Mutating a nanobody against a head decoration protein

The target was a head decoration protein from Pseudomonadota: MANTNIATGFKPVGARGGSYSGQINRYYVPASDATALFIGDPVVIAGDGDTTGVASVTRATAGTAGRVTGVVVGFDPDPTIRTNGYRAASTAAYVLVADDPDLICEVQEDAVGGALAAVDIGLNADMIAGSGSTATKLSGFQLDTSTKATTATLQLRILGFVQRADNEVGANAKVLVRFNTPTETGAAGSTGV

The starting binder was a nanobody: QVQLVESGGGSVQAGGSLRLSCAASGTTSSIKTMGWFRQAPGKEREGVAALLTKYGTTYYADSVKGRFTVSLDNAKNTVYLQMNSLKPEDTALYYCAATRELVRGGYDPGLMDYWGQGTQVTVSA

Computed backbone of the complex, before any changes:
């Protein structure tokens, strides 16, 4: 049975596909940010905030060693602005972000550089941007199989394949990843902005 | 910055072929995705084909798969769109676009940083 190619972005999970139980924090997205946000989009700290001191995030850049703070898992209601389950471009909003430093996610591989195989477990790869869906409210991000390598600046580490009956090794499989370029780096720390 | 200049548009009968070119200049090393969009009269701009410049990965809209081929000449910083078996439905203004991030191509013009001026393709029955 072939996997279905439907991008839904990054889904935070617990150990090997369990429910995510890590931290979820609230961030700001200013109206000046022209990029729509969907559930499953990776985000990065923007370096500013709202007038009350809530830190801002923006959609993380695919490739280019782009850093990642976390993944959008929801949005706060705003009675004056209808979000419809996603953040429309150029709309001020508050977003809920899974930002556990050790965040593990499911993500679908795009197969266009060839399907991932078991031998690829442990390699790094970049994420690739795609359109979010206003119908499903979900991100269009996938793992870009054409980027797989050992290179340290690639944004994702491949941890394994999702172990479910509807997922098999082959084209468009869901894989478990961790972010290889997080903003909350370990032993050496990161330079402040 | 990056400038994109398209060429190769024109008129052709159905079943014919055209080859579009898009020459990139400026800080072209920053470009990670290049592609082609089109806009027919009264319609929204839609993605046609795209290419990841470092990896050579290509993407195509379903409506053009098997008929169109995108390719890159790295030495000239030029992306091509070879359009074969053209149909009247392919009539549109064709735009070259590029961006500084990896983008699964052909789907969202909002993900592109740079645009060309467009070149007209007209396919007569």
């Amino acid at each position: 049975m072939a996997n279905t190619n439907i991008a839904t972005g990054f889904k935070p999970v617990g150990a090997r596909g369990g429910s995510y139980s890590g931290q979820i924090n609230r961030y700001y997205v200013p109206a000046s940010d022209a990029t729509a946000l969907f559930i499953g989009d990776p985000v990065v700290i923007a370096g500013d905030g709202d007038t009350t001191g809530v830190a801002s995030v923006t959609r993380a850049t695919a490739g280019t060693a782009g850093r990642v703070t976390g993944v959008v898992v929801g949005f706060d209601p705003d009675p004056t602005i209808r979000t419809n389950g996603y953040r429309a471009a150029s709309t001020a909003a508050y977003v809920l972000v899974a930002d556990d430093p050790d965040l593990i996610c499911e993500v679908q591989e795009d197969a266009v550089g060839g399907a991932l195989a078991a031998v690829d477990i442990g390699l790094n790869a970049d994420m690739i941007a795609g359109s979010g869906s206003t119908a499903t409210k979900l991100s269009g991000f996938q793992l870009d199989t054409s980027t797989k390598a050992t290179t340290a600046t690639l944004q994702l580490r491949i941890l394994g394949f999702v172990q479910r009956a509807d997922n098999e090794v082959g084209a468009n499989a869901k894989v478990l990843v961790r972010f290889n370029t997080p903003t909350e780096t370990g032993a050496a720390g990161s330079t402040g902005v | 910055q990056v400038q994109l200049v398209e060429s190769g548009g024109g008129s052709v009968q159905a079943g014919g072929s055209l080859r579009l070119s898009c020459a990139a200049s400026g800080t072209t090393s920053s470009i990670k995705t290049m592609g082609w969009f089109r806009q027919a009269p009264g319609k929204e701009r839609e993605g046609v084909a795209a290419l990841l410049t470092k990896y050579g990965t290509t993407y195509y809209a379903d409506s053009v798969k098997g008929r169109f081929t995108v390719s890159l000449d790295n030495a000239k910083n030029t992306v091509y769109l070879q359009m074969n078996s053209l149909k009247p439905e392919d009539t549109a203004l064709y735009y070259c676009a590029a961006t500084r991030e990896l983008v699964r191509g052909g789907y969202d013009p909002g993900l592109m940083d740079y645009w060309g001026q467009g070149t007209q393709v007209t396919v007569s029955a």

The site was mostly loops, including target stretches A60 to T64 and D126 to S131, with R59 on a strand and S146 and T147 in a helix. Numbering runs sequentially along each chain, not by an antibody scheme. From the binder's CDR1, K32 lay against target T64, while L52, Y55, T57 and Y59 of CDR2 covered target V112, I128 and the helix. CDR3 contacted the target through E101, L102, R104, D108 and L111.

All structures and effects were worked out by computation, not by experiment. Each step added mutations to the running best, initially the starting nanobody, and was compared with it.

As for the first step, Y59→N + R104→Y, the binder ended up with far worse predicted binding. No reliable pose emerged. Binder Y59 had rested on target V112, while R104 had lain along target I128 and Q142 and hydrogen bonded to A129, G140 and Q142. A rigid tyrosine probably could not copy arginine's reach and polar tip.

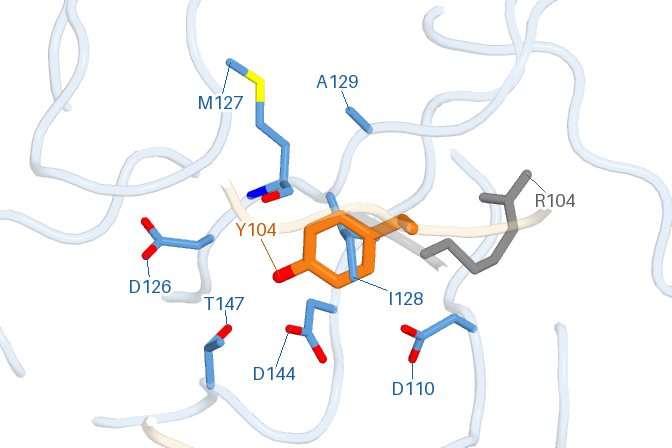
R104→Y laid onto the earlier pose near target I128 and A129, with the old side chain gray, the new one orange and target residues blue. Each close-up shows one of several predicted models, with close polar atoms joined by dashes; only those that persist from model to model count as bonds in the text.

The Y55→N + E101→L form was predicted to grip the target far less tightly. Its placement was uncertain. Binder Y55 had touched target T147, and E101 had made a salt bridge with target R59 and a hydrogen bond to the A62 backbone. Leucine's side chain can do neither, a plausible cause of the loss.

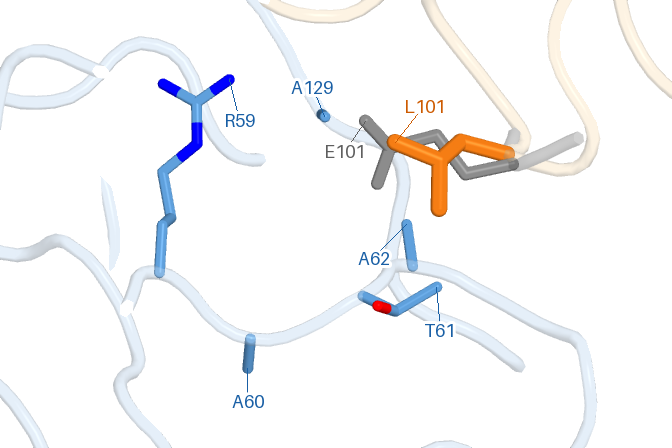
E101→L beside target R59, T61 and A62.

When it came to L52→I + D108→E, predicted binding got worse. Binder L52 had sat against target I128, but isoleucine, which branches closer to the backbone, only grazed it. E108 kept the aspartate's hydrogen bond and packing with target S131, so the change in shape at 52 was the likelier cause.

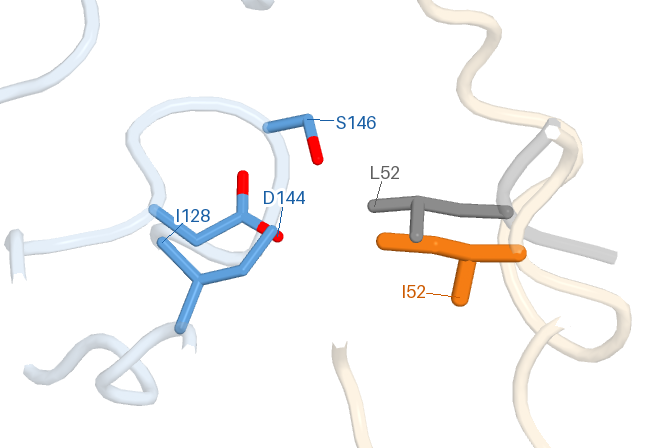
L52→I near target I128, D144 and S146.

With Y59→S + V103→Q + D108→Y, the binder ended up binding far worse in the model. It had no dependable pose. The mutations removed the binder's ring at target V112, altered a residue that had merely brushed target I128 and A129, and replaced the small acid bonded to S131 with a bulky ring. Their effects could not be separated.

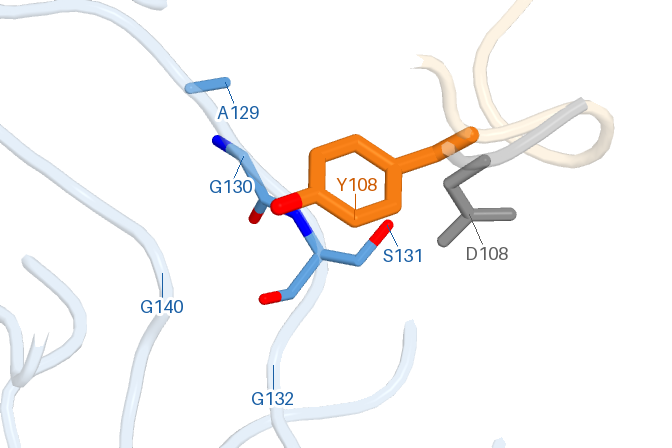
D108→Y laid onto the earlier pose near target G130 and S131.

The R100→L + E101→L + V103→Y form had a far weaker predicted grip. It could not be placed with confidence. Binder R100 and V103 had made only glancing contacts, so the renewed loss of the salt bridge to target R59 was the obvious suspect, though tyrosine might also have crowded the loop.

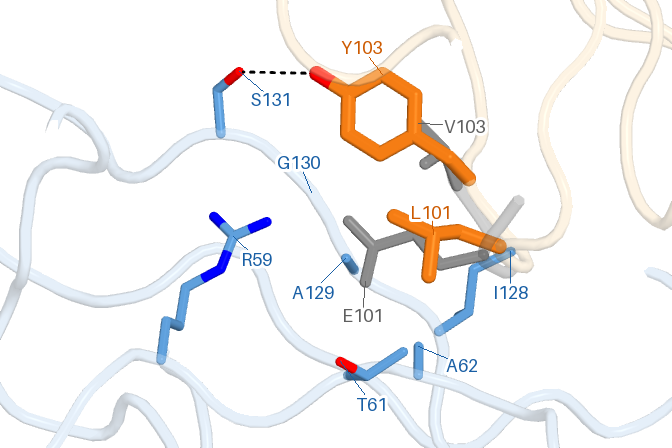
E101→L + V103→Y near target R59, A62 and A129.

For Y55→F + L102→W, predicted binding got far worse. Binder F55 lay against target S146 as well as T147. W102 kept leucine's backbone hydrogen bonds to target A62 and A129 and added a bond to D126, but lost contact with G63. The large ring may have fitted poorly between these loops, a reminder that an extra hydrogen bond need not mean an improvement.

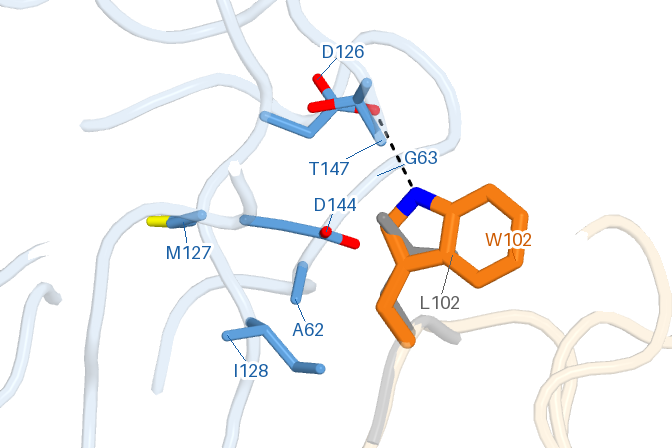
L102→W among target A62, G63, D126 and I128.

As for Y59→P + E101→R, the binder was expected to bind far worse. No trustworthy pose was found. Arginine at binder position 101 would face the like charge of target R59, turning attraction into repulsion. Proline also removed the ring that had covered target V112 and could have distorted the binder's backbone.

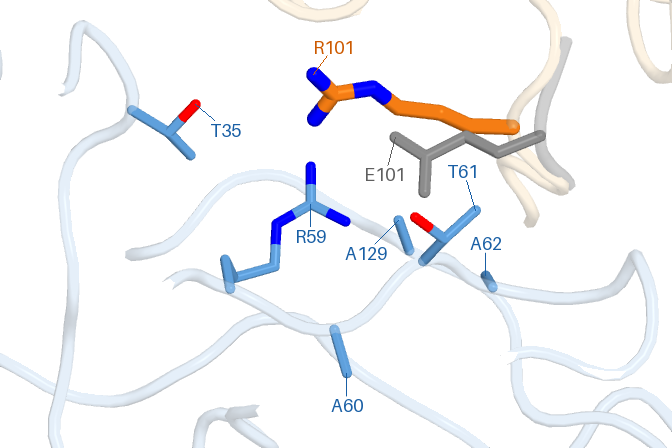
E101→R laid onto the earlier pose near target R59 and A62.

The L102→R + R104→M + L111→I form gripped far less tightly in the prediction. Its position on the target was unresolved. A charge replaced the binder leucine nestled against target A62 and I128, and methionine lacked the polar tip for bonding to target G140 and Q142. Either could have been costly, obscuring any effect of isoleucine where L111 had met target G130.

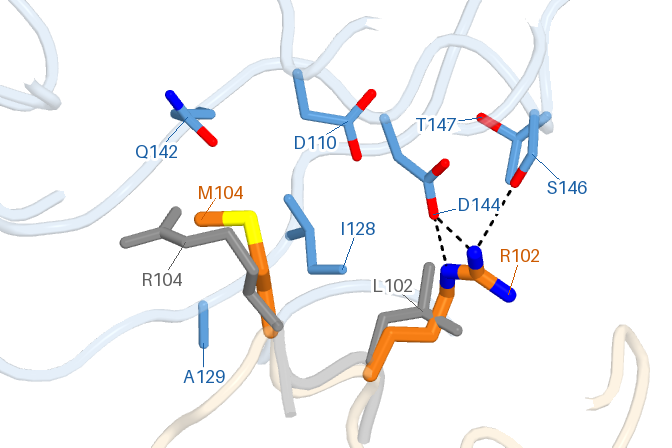
L102→R + R104→M near target I128, A129 and Q142.

When it came to Y59→N + L102→N, computed binding got worse. Binder N59 scarcely reached target V112. N102 kept the backbone bonds but no longer rested on target G63 or D126, and a new backbone bond from binder D108 to target S131 did not make up the difference. Since Y59→N allowed a pose here, R104→Y looked the more disruptive mutation of the first step.

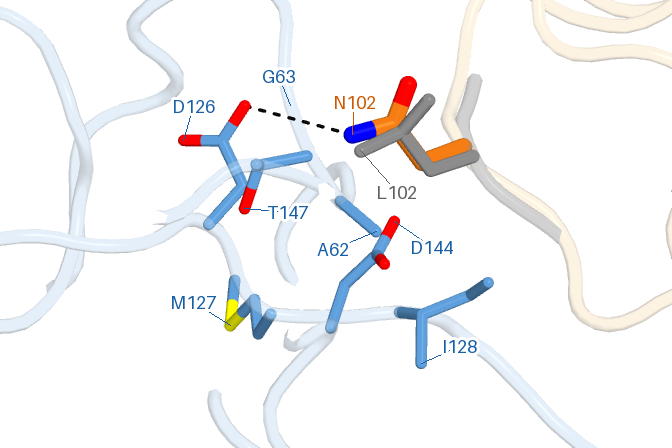
L102→N among target A62, G63, D126 and I128.

With R100→E + L111→F, the binder ended up with about the same predicted binding as before. Binder position 100 only skimmed target T64 with either charge. F111 spread from target G130 onto A129 and S131, while binder D108 lost its packing against S131, so gain and loss may have cancelled. The starting nanobody remained the running best.

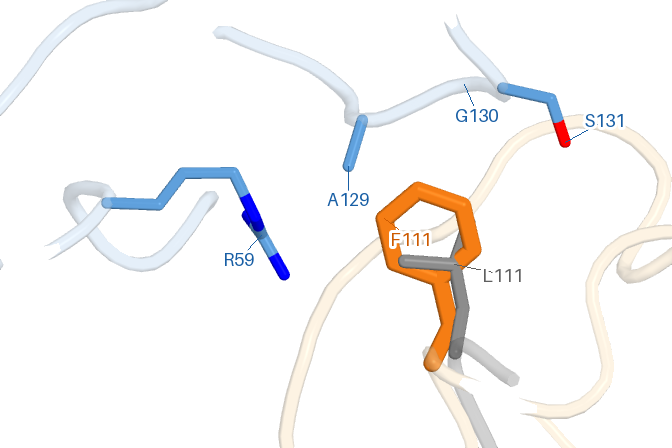
L111→F beside target A129, G130 and S131.

The T57→I + L111→M + M112→L form was predicted to grip more tightly, and it became the running best. Binder I57 gave up threonine's hydrogen bond to target S146 but still lay against S146 and V112, offering a more hydrophobic partner to that valine. Flexible M111 reached target A129 as well as G130, and binder position 112 had no lasting contact before or after. Better nonpolar packing was a reasonable explanation, though no mutation could be credited alone.

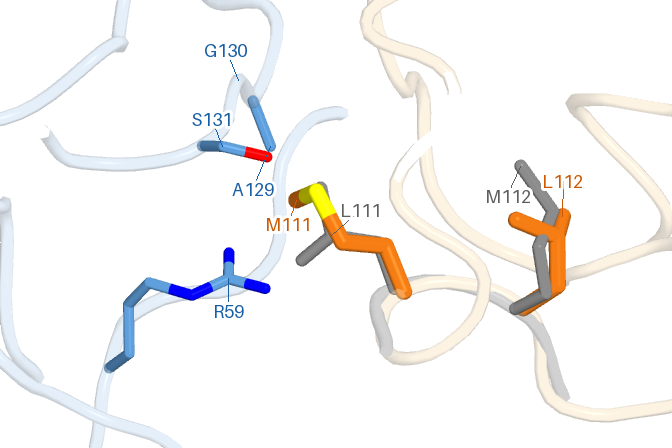
L111→M + M112→L with target A129, G130 and S131.

For I57→M + V103→L + R104→M, predicted binding got far worse. The model gave no firm pose. Binder I57 had covered target V112 and S146, and V103 had hardly touched the target. Methionine at 104 again removed the side chain's hydrogen bonding, a probable contributor.

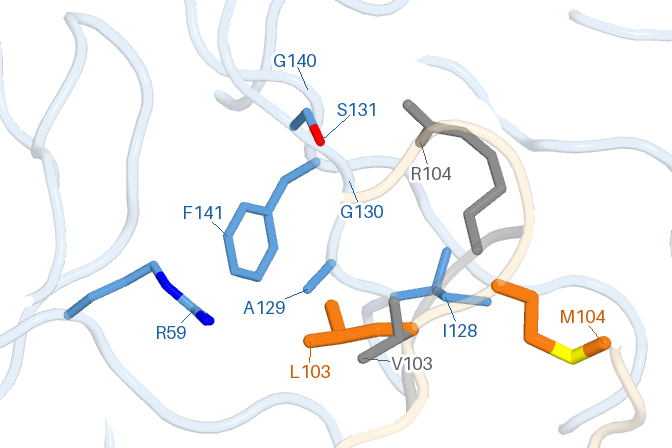
R104→M + V103→L laid onto the earlier pose near target I128, A129 and G140.

As for S30→G + Y55→S, the binder was predicted to bind about as well as before, so neither mutation was kept. Binder position 30 made no lasting contact. Y55 had by now lain against target S146 and T147, whereas serine only brushed S146. Binder I57 also lost its packing on target S146, and Y59 its packing on V112. The ring at 55 appeared dispensable.

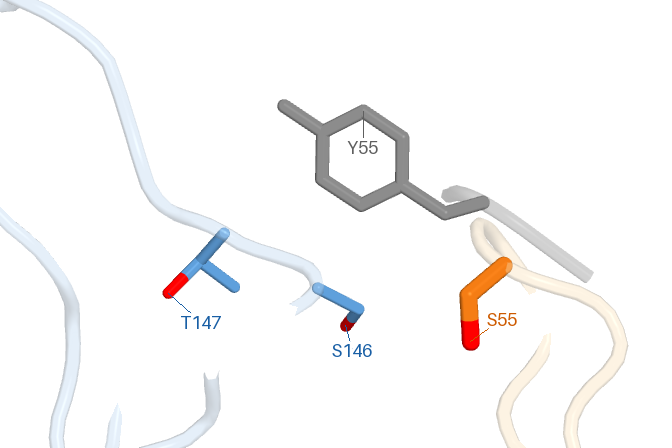
Y55→S beside target S146 and T147.

The Y55→S + R100→D + G110→D form had a tighter predicted grip and became the running best. Binder S55 again only brushed target S146, D100 skimmed T64 as arginine had, and binder D110 made no lasting contact. The contacts did not explain the gain. Comparison with the previous step pointed toward one or both aspartates, perhaps acting through charge or loop shape.

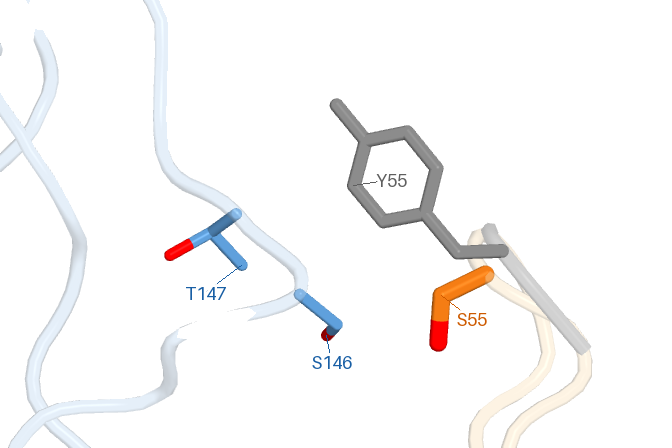
Y55→S near target S146 and T147.

When it came to K32→Q + S55→T, predicted binding got better, and both mutations joined the running best. Binder K32 had simply rested on target T64. Q32 lay against G63 and T64 and hydrogen bonded to the backbone of A62 and T64, as suits an amide that can both donate and accept. Binder T55 packed against target S146 and hydrogen bonded to it. Either gain could have offset binder E101 losing a contact with target T61.

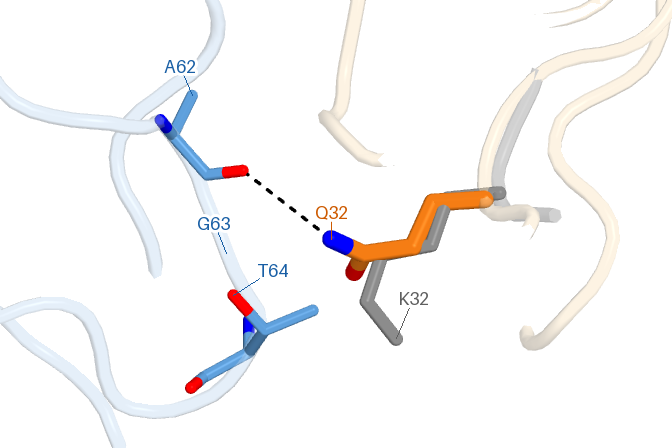
K32→Q beside target A62, G63 and T64.

With I57→S + Y59→V + V103→Y, the binder ended up with far worse expected binding. No convincing pose was obtained. Serine removed much of the binder's nonpolar surface facing target V112, while Y59 had by then been only lightly engaged. Tyrosine at 103 might have crowded target I128 and A129, but it was never tested alone.

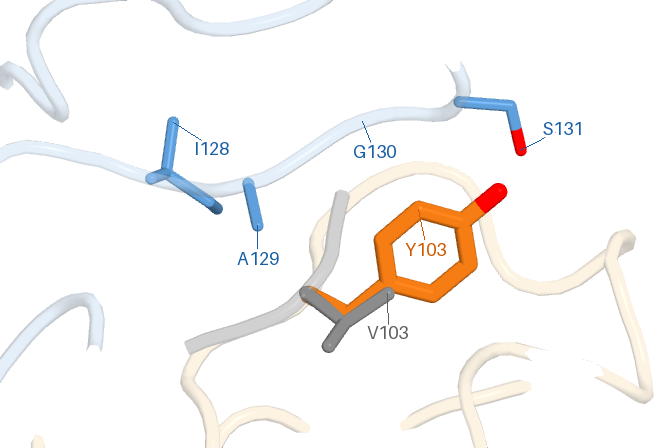
V103→Y laid onto the earlier pose near target I128, A129 and G130.

The E101→D + L102→Y + R104→H form was computed to grip far less tightly. Its pose was in doubt. Binder D101 kept the charge but had less reach toward target R59, Y102 put a ring where leucine had fitted against target A62 and I128, and H104 was probably too short to copy arginine's bonds to target G140 and Q142.

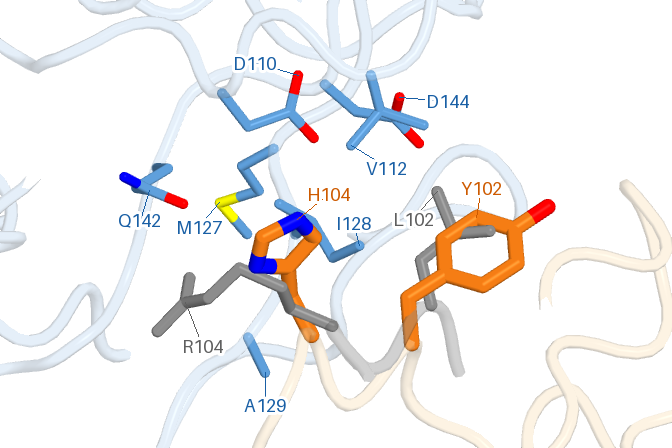
L102→Y + R104→H near target I128, A129 and Q142.

For L52→S + I57→S + R104→K, predicted binding got far worse. Binder S52 lost target I128, and S57 hydrogen bonded to target S146 but no longer packed there or on V112. K104 retained arginine's hydrogen bonding partners, though not its packing against target Q142. With those polar links preserved, lost packing was the likely cause.

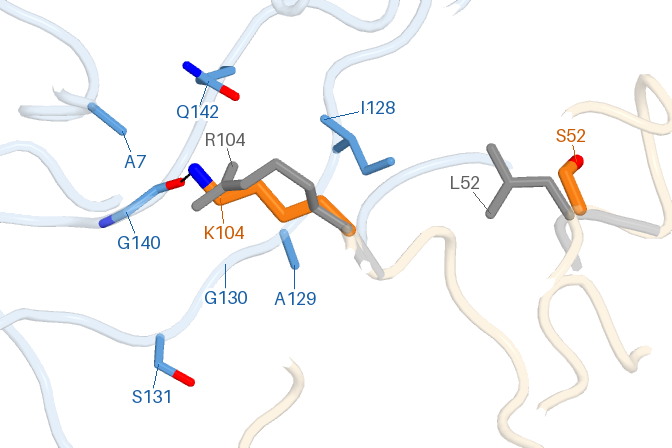
R104→K + L52→S near target I128, G140 and Q142.

The best design overall carried K32→Q + Y55→T + T57→I + R100→D + G110→D + L111→M + M112→L. It had a confidently modelled interface and was predicted to bind far better than the start.

Its sequence was: QVQLVESGGGSVQAGGSLRLSCAASGTTSSIQTMGWFRQAPGKEREGVAALLTKTGITYYADSVKGRFTVSLDNAKNTVYLQMNSLKPEDTALYYCAATDELVRGGYDPDMLDYWGQGTQVTVSA

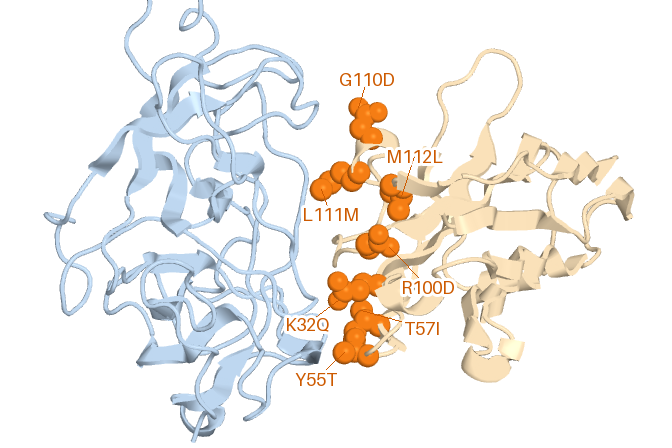
The final complex, with the target pale blue, the binder pale orange and side chains that differ from the start as orange spheres.

The predictions favored keeping the binder's CDR3 core: glutamate at 101 to pair with target R59, leucine at 102 to fit against target A62, G63, D126 and I128 while its backbone bonded to A62 and A129, and arginine at 104 to reach target G140 and Q142. Every variant that changed any of these fared worse, although each also carried other mutations.

Around that core, the predictions favored hydrophobic binder residues, with leucine at 52 on target I128, isoleucine at 57 on V112 and methionine at 111 along A129 to S131. Neutral polar side chains suited the edges, with binder Q32 bonding to the backbone of target A62 and T64, and T55 to S146. Binder D108 supplied a bond to target S131, and aspartates at binder positions 100 and 110 accompanied a gain without a visible reason. The changes to avoid, on these predictions, were removing or reversing the charge at 101, putting bulky rings at 102 to 104, and shrinking 52 and 57 to serine.